# Fitting an antibody Fv to a Rieske domain-containing protein

Target sequence, a Rieske domain-containing protein: MDTAAGLPFETGVRPEDCQERGHHPLRTPWGEYALHAHAGRFVAAPAWCPHMRGPLWEGTRHEDELACPWHGWRYSLEDGHCTWTPDEEEGHECEALALLQVVTGPEGTLQILPPATGP

Starting antibody Fv: VH: QVQLQQSGSELVRPGASVKLSCKASGYTSTSSSMHWVKQRPGQGLEWIGTIYRSGGFTYYDEKFKNKATLTVDTSSSTAFMQLSSLTSEDSAVYFCTRLVYSGDGLPGFDYWGQGTLVTVSA VL: QAVVTQESALTTSPGETVTLTCRSSTGAITKDNIVNWVQEKPDHFFTGLIGDTSNRTPGVPARFSGSLIGHKAALTITGAQTEDESVYFCALLDGPLWVFGGGTKLTVL

The predicted pose of the binder on its target:
Amino acid sequence: MDTAAGLPFETGVRPEDCQERGHHPLRTPWGEYALHAHAGRFVAAPAWCPHMRGPLWEGTRHEDELACPWHGWRYSLEDGHCTWTPDEEEGHECEALALLQVVTGPEGTLQILPPATGP
Amino acid sequence: QVQLQQSGSELVRPGASVKLSCKASGYTSTSSSMHWVKQRPGQGLEWIGTIYRSGGFTYYDEKFKNKATLTVDTSSSTAFMQLSSLTSEDSAVYFCTRLVYSGDGLPGFDYWGQGTLVTVSA
Amino acid sequence: QAVVTQESALTTSPGETVTLTCRSSTGAITKDNIVNWVQEKPDHFFTGLIGDTSNRTPGVPARFSGSLIGHKAALTITGAQTEDESVYFCALLDGPLWVFGGGTKLTVL
């Protein structure tokens, strides 16, 4: 069942086409992800904010952080943890992003690596 | 002032296609999506789909997946909806509406186009 | 697939408070949902009233408010005016899709 999910996802996106802002979402076996430039490399973050499904891929960058344009929730592109929320509404916590690794494939386009297998 | 100016009425035959336009003005569109809505006489609103600013990503209600195609021309700030294989059930008024976001919450579907009447007549 | 249900019609009088509701077939509407409210005036003149369940769209009169009541989204008009006679739609975000309710015709007599 999960054999196809163990293979890299070929994005067809070249590094030079993804340097300024996040790439619009890609439909992968693991969900919809966007590519982001980070620390001289690339990372794949969920396209949609865990808060209320805002278009995180359209978010603004603040160094290593990505801010959702709907409610301003911020996430680290280093490890996905939530770095800021506008307030502490009762009954909610800021869920971290499940980041995926990105490599340059043999054809010079970016590939998203599968998530680590869970327990 | 924010405006969404839609193209004029269409009278078309069954089986044809039409392309409706929605030109946005009076605001920057950096963080926004454009939505299309159908209203038949005596009926409520049906959400058709959305297209995001980049023009590369869309969602459609299942009912419209093979009926509507959304595109955008960012240089002219114009969104388009093509309706294909028209039938009498496609006779309706079609609206565009925006959803803009600023990081400080959503103001909702604040501005709407004036609507475009499409009449499909044998 | 959610079906969003609203009262088909309500009648009120100038100065009264009226509440319109918006219900989902798939479950309760909660703070984890997004509901927008839209007003249709005669001749297909649509404007937004509420975003994010309770955020009043800029320029909308303060008599309009959005909230959650029980398991429903609600639009309350406090001190209704004759120009509030309109059809009101809610729209619920269901995954990536928006679903409109059937609309409530409000008559102000």
């Amino acid at each position: 069942m999960d054999t196809a999910a163990g293979l890299p996802f070929e994005t067809g996106v070249r590094p030079e086409d993804c340097q300024e802002r996040g790439h619009h979402p890609l439909r992968t076996p693991w969900g919809e992800y966007a590519l982001h430039a980070h620390a001289g490399r690339f990372v794949a973050a969920p396209a949609w904010c865990p808060h209320m499904r805002g278009p995180l891929w359209e978010g603004t960058r603040h160094e290593d952080e990505l801010a959702c344009p709907w409610h301003g929730w911020r996430y680290s592109l280093e490890d996905g943890h939530c770095t800021w929320t506008p307030d502490e509404e009762e009954g909610h916590e800021c869920e971290a992003l499940a980041l995926l690794q990105v490599v340059t494939g043999p054809e010079g386009t970016l590939q998203i690596l599968p998530p680590a297998t869970g327990p | 002032q924010v405006q969404l100016q839609q193209s004029g009425s269409e009278l078309v035959r069954p089986g044809a296609s039409v392309k409706l336009s929605c030109k946005a003005s009076g605001y920057t569109s950096t963080s926004s999506s454009m939505h299309w809505v159908k209203q038949r006489p005596g009926q409520g609103l049906e959400w058709i789909g959305t297209i995001y600013r980049s023009g590369g990503f869309t969602y459609y209600d299942e009912k419209f997946k093979n009926k509507a195609t959304l595109t955008v021309d960012t240089s002219s700030s114009t969104a388009f909806m093509q309706l294909s294989s028209l039938t009498s059930e496609d006779s309706a008024v079609y609206f565009c509406t925006r959803l803009v976001y600023s990081g400080d919450g959503l103001p909702g579907f604040d501005y709407w186009g004036q609507g475009t009447l499409v009449t499909v007549s044998a | 697939q959610a079906v969003v249900t609203q009262e088909s019609a309500l009648t009120t009088s100038p100065g009264e408070t009226v509440t319109l509701t918006c219900r989902s077939s798939t479950g309760a509407i909660t703070k984890d949902n997004i509901v927008n409210w839209v007003q249709e005036k005669p001749d297909h003149f649509f404007t937004g009233l509420i975003g994010d369940t309770s955020n009043r769209t800029p320029g909308v009169p303060a008599r309009f408010s959005g909230s959650l009541i029980g398991h429903k989204a609600a639009l309350t008009i406090t001190g209704a005016q004759t120009e509030d006679e309109s059809v009101y739609f809610c729209a619920l975000l269901d995954g990536p899709l928006w679903v409109f309710g059937g609309g409530t015709k409000l008559t102000v007599l």

The site is built from target loops. It offers aromatic and nonpolar surfaces, including W48, M52, P55, W57, P69 and W70, among polar residues such as R21, R27, E32, R53, E58 and H71.

Antibody residues are marked VH or VL, and unmarked residues belong to the target. Numbering runs sequentially along each chain and follows no antibody scheme. Every structure and outcome here is a computed prediction, with nothing measured in a lab. Each variant is made from the current lead, the best design so far.

## The VH loops and their VL neighbors

What does VH F57W do? In CDR-H2, the original phenylalanine rests against target P25, R27, E32 and W48.

Result: Predicted binding is sharply reduced, and the starting design remains the current lead. The variant has no reliable pose, so its contacts are unknown. The larger indole may not fit where the phenyl ring sits.

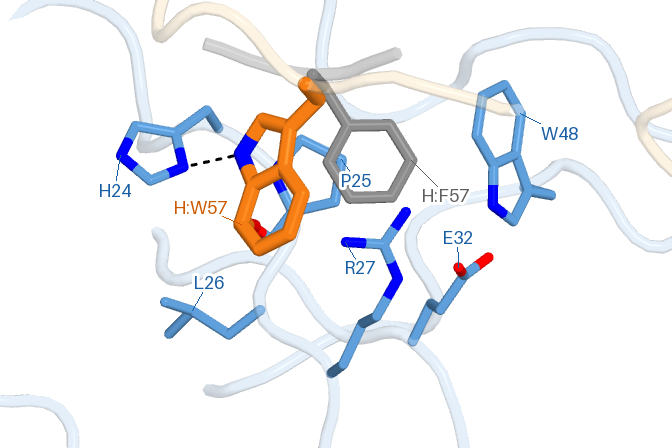
VH F57W is shown with the old side chain in gray, the new one in orange, and target P25, R27, E32 and W48 among the residues in blue. These views use one predicted model apiece and draw its polar contacts as dashes; the discussion ignores those that don't recur across predictions.

How do VH Y59K, Y101W and L106W fare together? VH Y59 hydrogen-bonds to target E32 and touches W48. In CDR-H3, VH Y101 hydrogen-bonds to target E58 and lies against P55, P69 and W70, while VH L106 also meets W70.

Result: The variant scores far below the current lead and cannot be placed with confidence. Losing one ring and enlarging two side chains near W70 could each disturb the fit, but their effects are not separated here.

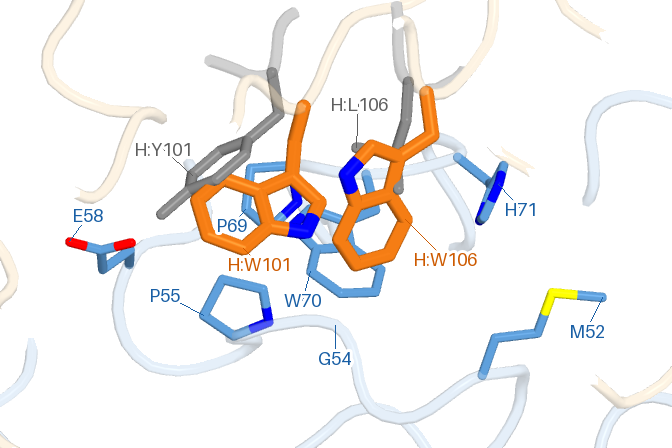
VH Y101W and L106W are overlaid on the lead's pose, near target P55, E58, P69 and W70.

What happens with VH Y52L? This CDR-H2 tyrosine sits among target W48, P55 and W57.

Result: Computed binding goes down steeply, and no dependable pose emerges. Leucine is nonpolar but shorter and branched, so it probably cannot replace a flat ring against two tryptophans and a proline.

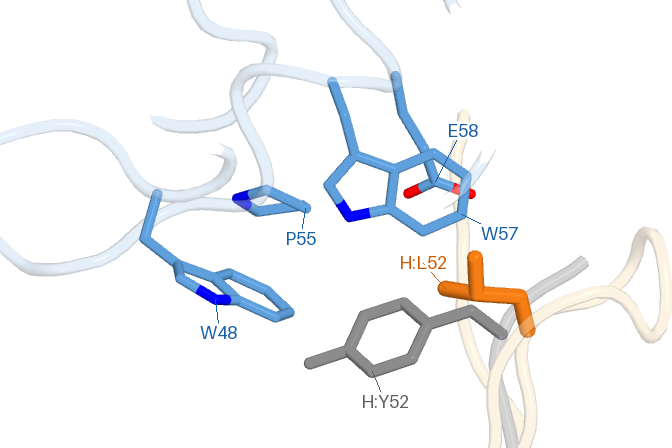
VH Y52L is overlaid on the lead's pose, beside target W48, P55, W57 and E58.

What if VH Y52L comes with VH Y101P and VL P96Y? Both original tyrosines touch target P55, one beside W48 and W57 and the other beside P69 and W70. VL P96, in CDR-L3, only grazes target R53.

Result: The combination is computed to be strongly unfavorable, with an uncertain pose. VH Y52L could account for this by itself, so little can be concluded about the other mutations.

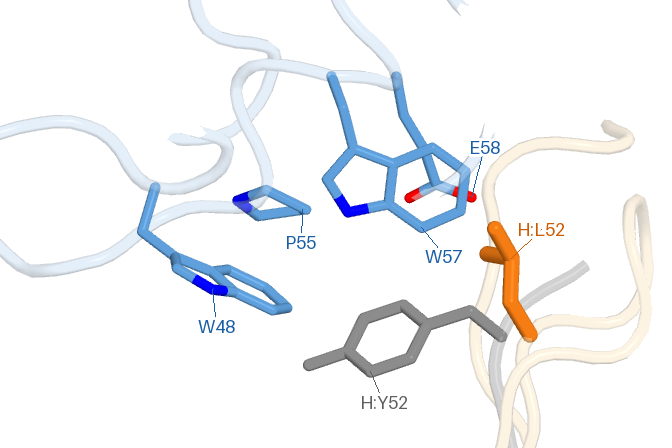
This variant's VH Y52L is overlaid on the lead's pose, with target W48, P55, W57 and E58.

What follows from VH Y52F with VL D32V and D52R? VH Y52 contacts target W48, P55 and W57. VL D32, in CDR-L1, brushes target M52, and VL D52, in CDR-L2, lies against target H71 and hydrogen-bonds to it.

Result: Predicted binding is greatly reduced, leaving the starting design in the lead. No trustworthy pose is available to explain why. Losing the hydrogen bond to H71 is one plausible cause, though the missing tyrosine hydroxyl or the new valine could also matter.

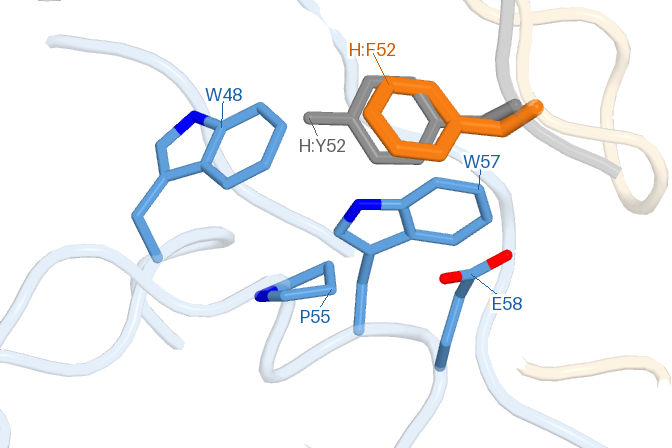
VH Y52F is overlaid on the lead's pose, among target W48, P55, W57 and E58.

How do VH S54R, Y101H and L106G act together? VH S54 touches target W57, and VH L106 touches target W70. VH Y101 meets target P55, P69 and W70 and hydrogen-bonds to E58.

Result: Predicted binding is improved, and all three mutations enter the current lead. VH R54 lies along target R21 and W57 and hydrogen-bonds to the G22 backbone, despite the nearby positive charge of R21. VH H101 contacts target P69 and W70 and hydrogen-bonds to E58 and W70. VH G106 makes no lasting contact, while VH Y52 gains one with target E58. The added hydrogen bonds may help, but this variant cannot assign credit to one mutation.

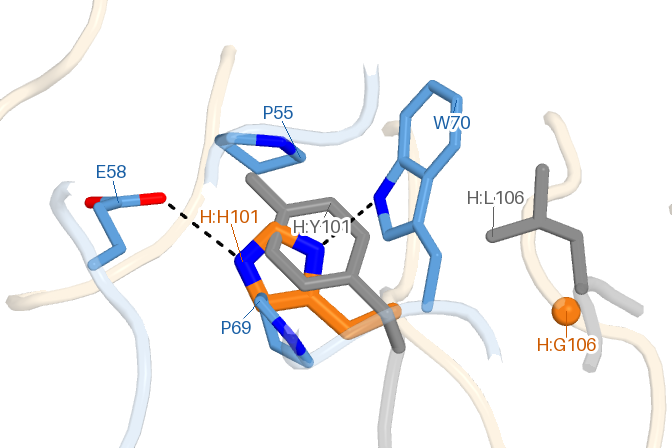
VH Y101H and L106G are shown with target P55, E58, P69 and W70.

## The rim of the interface

What does VL G95H do? This CDR-L3 glycine makes only glancing contact with target R53.

Result: The variant scores above the current lead and replaces it. The histidine settles against target W48 and R53, suggesting that its ring covers surface that glycine leaves open. Elsewhere, the VH S32 backbone gains a hydrogen bond to target E58, VH F57 picks up contact with target E32, and VL P96 loses contact with target R53.

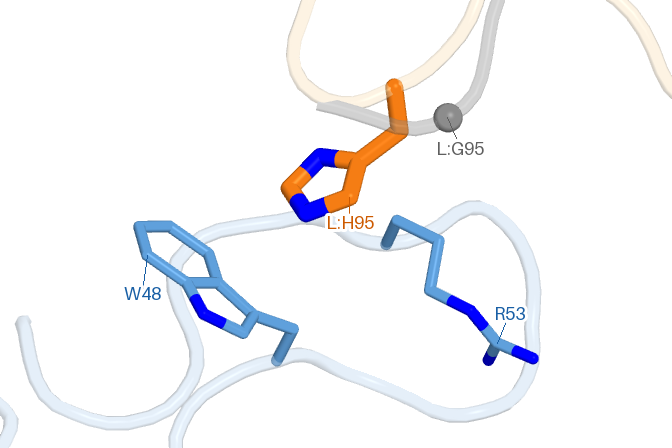
VL G95H is shown beside target W48 and R53.

What comes of VH T30R and R54Y with VL N33D? VH T30, in CDR-H1, skims target R21 and E58, and VL N33 skims target M52. VH R54 sits near target R21, touches W57 and hydrogen-bonds to the G22 backbone.

Result: Computed binding goes down sharply, and the variant is dropped. Its pose is too uncertain to read. Tyrosine may fail to reproduce the arginine's bond to the backbone, although either added charge could contribute.

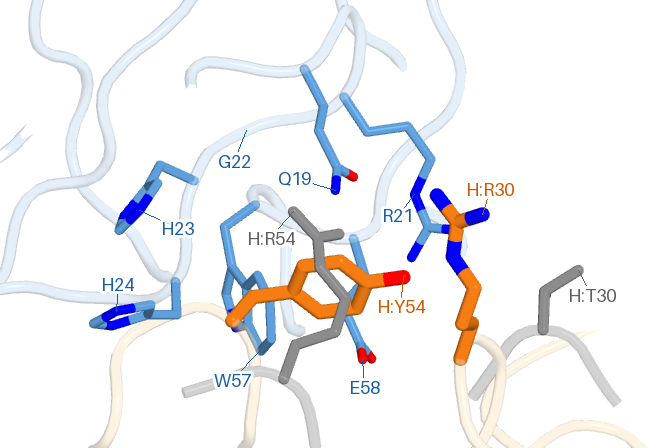
VH R54Y and T30R are overlaid on the lead's pose, near target R21, G22, W57 and E58.

How does VH S31R with VL N33A compare? The serine lightly touches target E58, and the asparagine lightly touches target M52.

Result: The pair scores far below the current lead, and the pose shifts. VH R31 hydrogen-bonds to the target E58 backbone but approaches the like-charged R21, while VL A33 has no stable contact. VH S32 loses its hydrogen bonds to target E58, and VH F57 parts from target E32. Charge repulsion may drive the shift, or the asparagine may help shape CDR-L1.

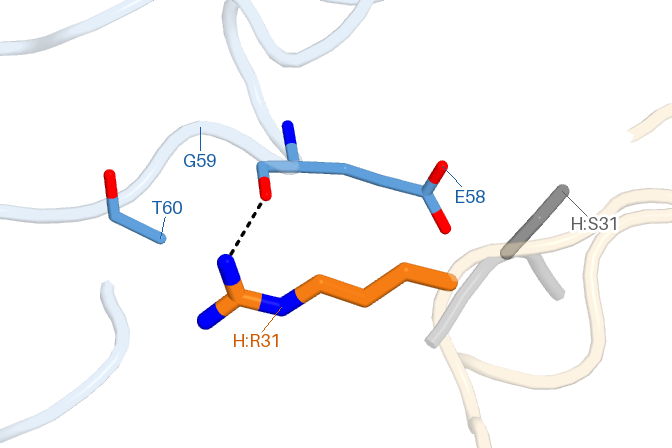
VH S31R is shown with target E58, G59 and T60.

What do VL D32T and L93I do together? In the current lead, VL D32 hydrogen-bonds to target H92, and VL L93 leans on target W70.

Result: The pair is computed to be favorable, and both mutations are carried forward. VL T32 rests on target M52, VL I93 has no persistent contact, and VH S102 now meets target P69. VH S32 loses its hydrogen bonds to target E58, and VH F57 its contact with target E32. The new packing may outweigh these losses, but the contacts give no clear explanation.

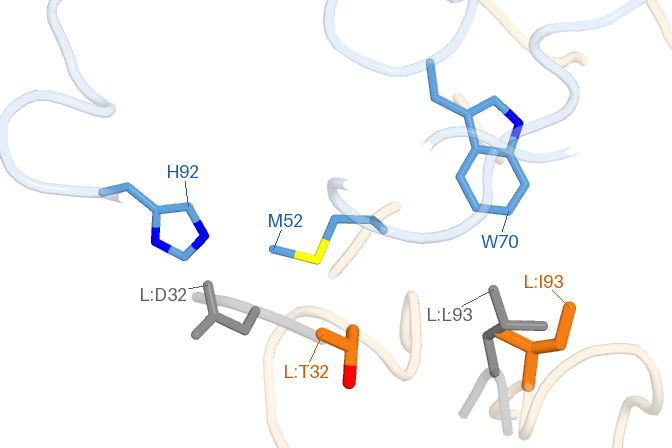
VL D32T and L93I are shown with target M52, W70 and H92.

## CDR-H2 beside target W48 and W57

What does VH Y59K do alone? The tyrosine lies against target E32 and W48 and hydrogen-bonds to both.

Result: Predicted binding is much reduced, with no credible pose, and the tyrosine stays. Lysine could in principle pair with E32, but its charge appears to be a poor substitute for a rigid ring with a well-placed hydroxyl.

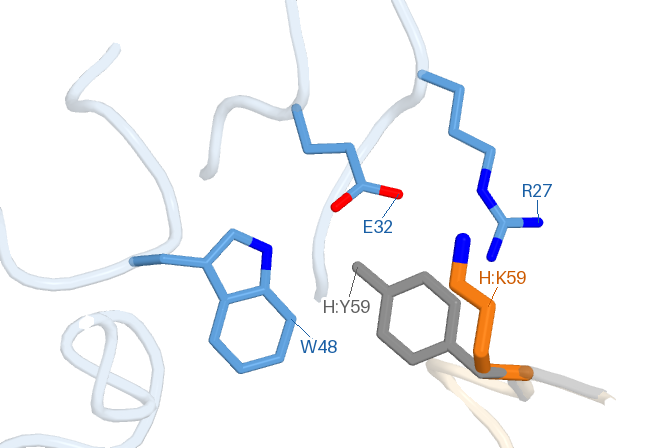
VH Y59K is overlaid on the lead's pose, near target R27, E32 and W48.

What about VH R54T? The arginine contacts target R21 and W57 and hydrogen-bonds to the backbone of R21 and G22.

Result: The variant scores below the current lead and is set aside. Threonine keeps only the W57 contact, and VH S102 loses target P69. Arginine's reach to the backbone seems worth more than relief from the neighboring positive charge.

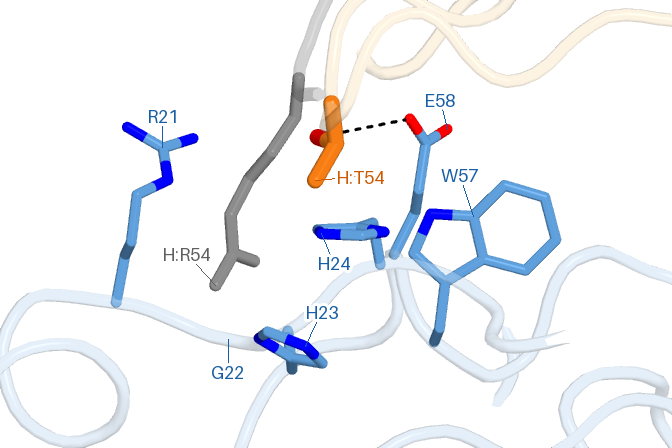
VH R54T is shown with target R21, G22 and W57.

## VL beside target M52, W70 and H71

How does VL I34L fare? This CDR-L1 isoleucine touches both target M52 and W70.

Result: The mutation is computed to be highly unfavorable and is not kept. Leucine retains W70 but misses M52, and VH S102 loses target P69. The two side chains are the same size, so the position of the branch probably matters.

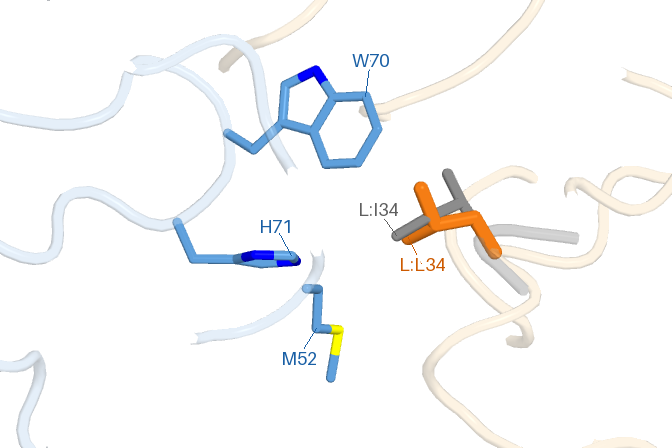
VL I34L is shown beside target M52, W70 and H71.

What happens with VL D52L? The aspartate sits against target H71 and hydrogen-bonds to it.

Result: Computed binding goes down by a wide margin, so the current lead stands. Leucine still touches H71 but cannot make the hydrogen bond, a likely cause of the drop. VH H101 and S102 also lose contact with target P55 and P69, respectively. Regained bonds from VH S32 to target E58 and a new contact from VH L99 to target W70 do not compensate.

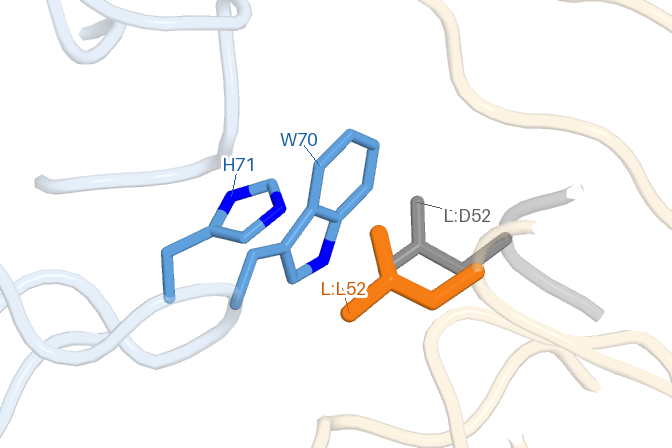
VL D52L is shown with target W70 and H71.

## The whole interface

The best design carries VH S54R, Y101H and L106G with VL D32T, L93I and G95H. It scores far above the starting design, and its interface is predicted with confidence.

Final sequence: VH: QVQLQQSGSELVRPGASVKLSCKASGYTSTSSSMHWVKQRPGQGLEWIGTIYRRGGFTYYDEKFKNKATLTVDTSSSTAFMQLSSLTSEDSAVYFCTRLVHSGDGGPGFDYWGQGTLVTVSA VL: QAVVTQESALTTSPGETVTLTCRSSTGAITKTNIVNWVQEKPDHFFTGLIGDTSNRTPGVPARFSGSLIGHKAALTITGAQTEDESVYFCALIDHPLWVFGGGTKLTVL

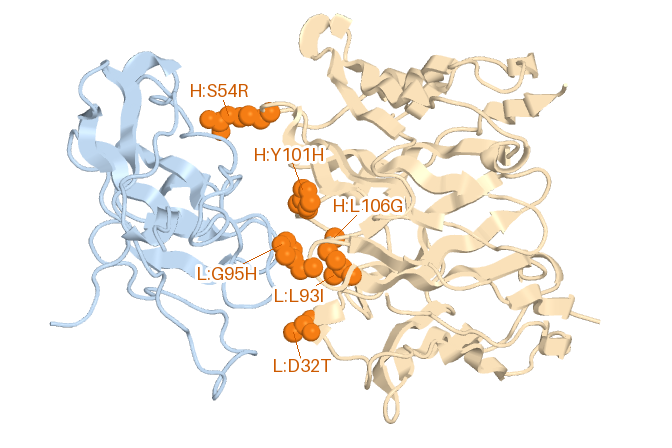
The final complex shows the target in pale blue and the antibody in pale orange, with mutated side chains as orange spheres.

The predictions favor an aromatic CDR-H2, with VH Y52 against target W48 and W57, VH F57 against target P25 and R27, and VH Y59 bonded to target E32 and W48. They also favor a long hydrogen-bond donor at VH 54, a branched isoleucine at VL 34 spanning target M52 and W70, an aspartate at VL 52 for target H71, and a histidine at VL 95 beside target W48 and R53. VH H101 on target W70 and VL T32 on target M52 are supported only as parts of combinations.

The predictions argue against enlarging VH F57 to tryptophan, removing the rings at VH 52 or 59, shortening VH R54, or placing leucine at VL 34 or 52. Arginine in CDR-H1, near target R21, also deserves caution, although it appears only alongside other mutations.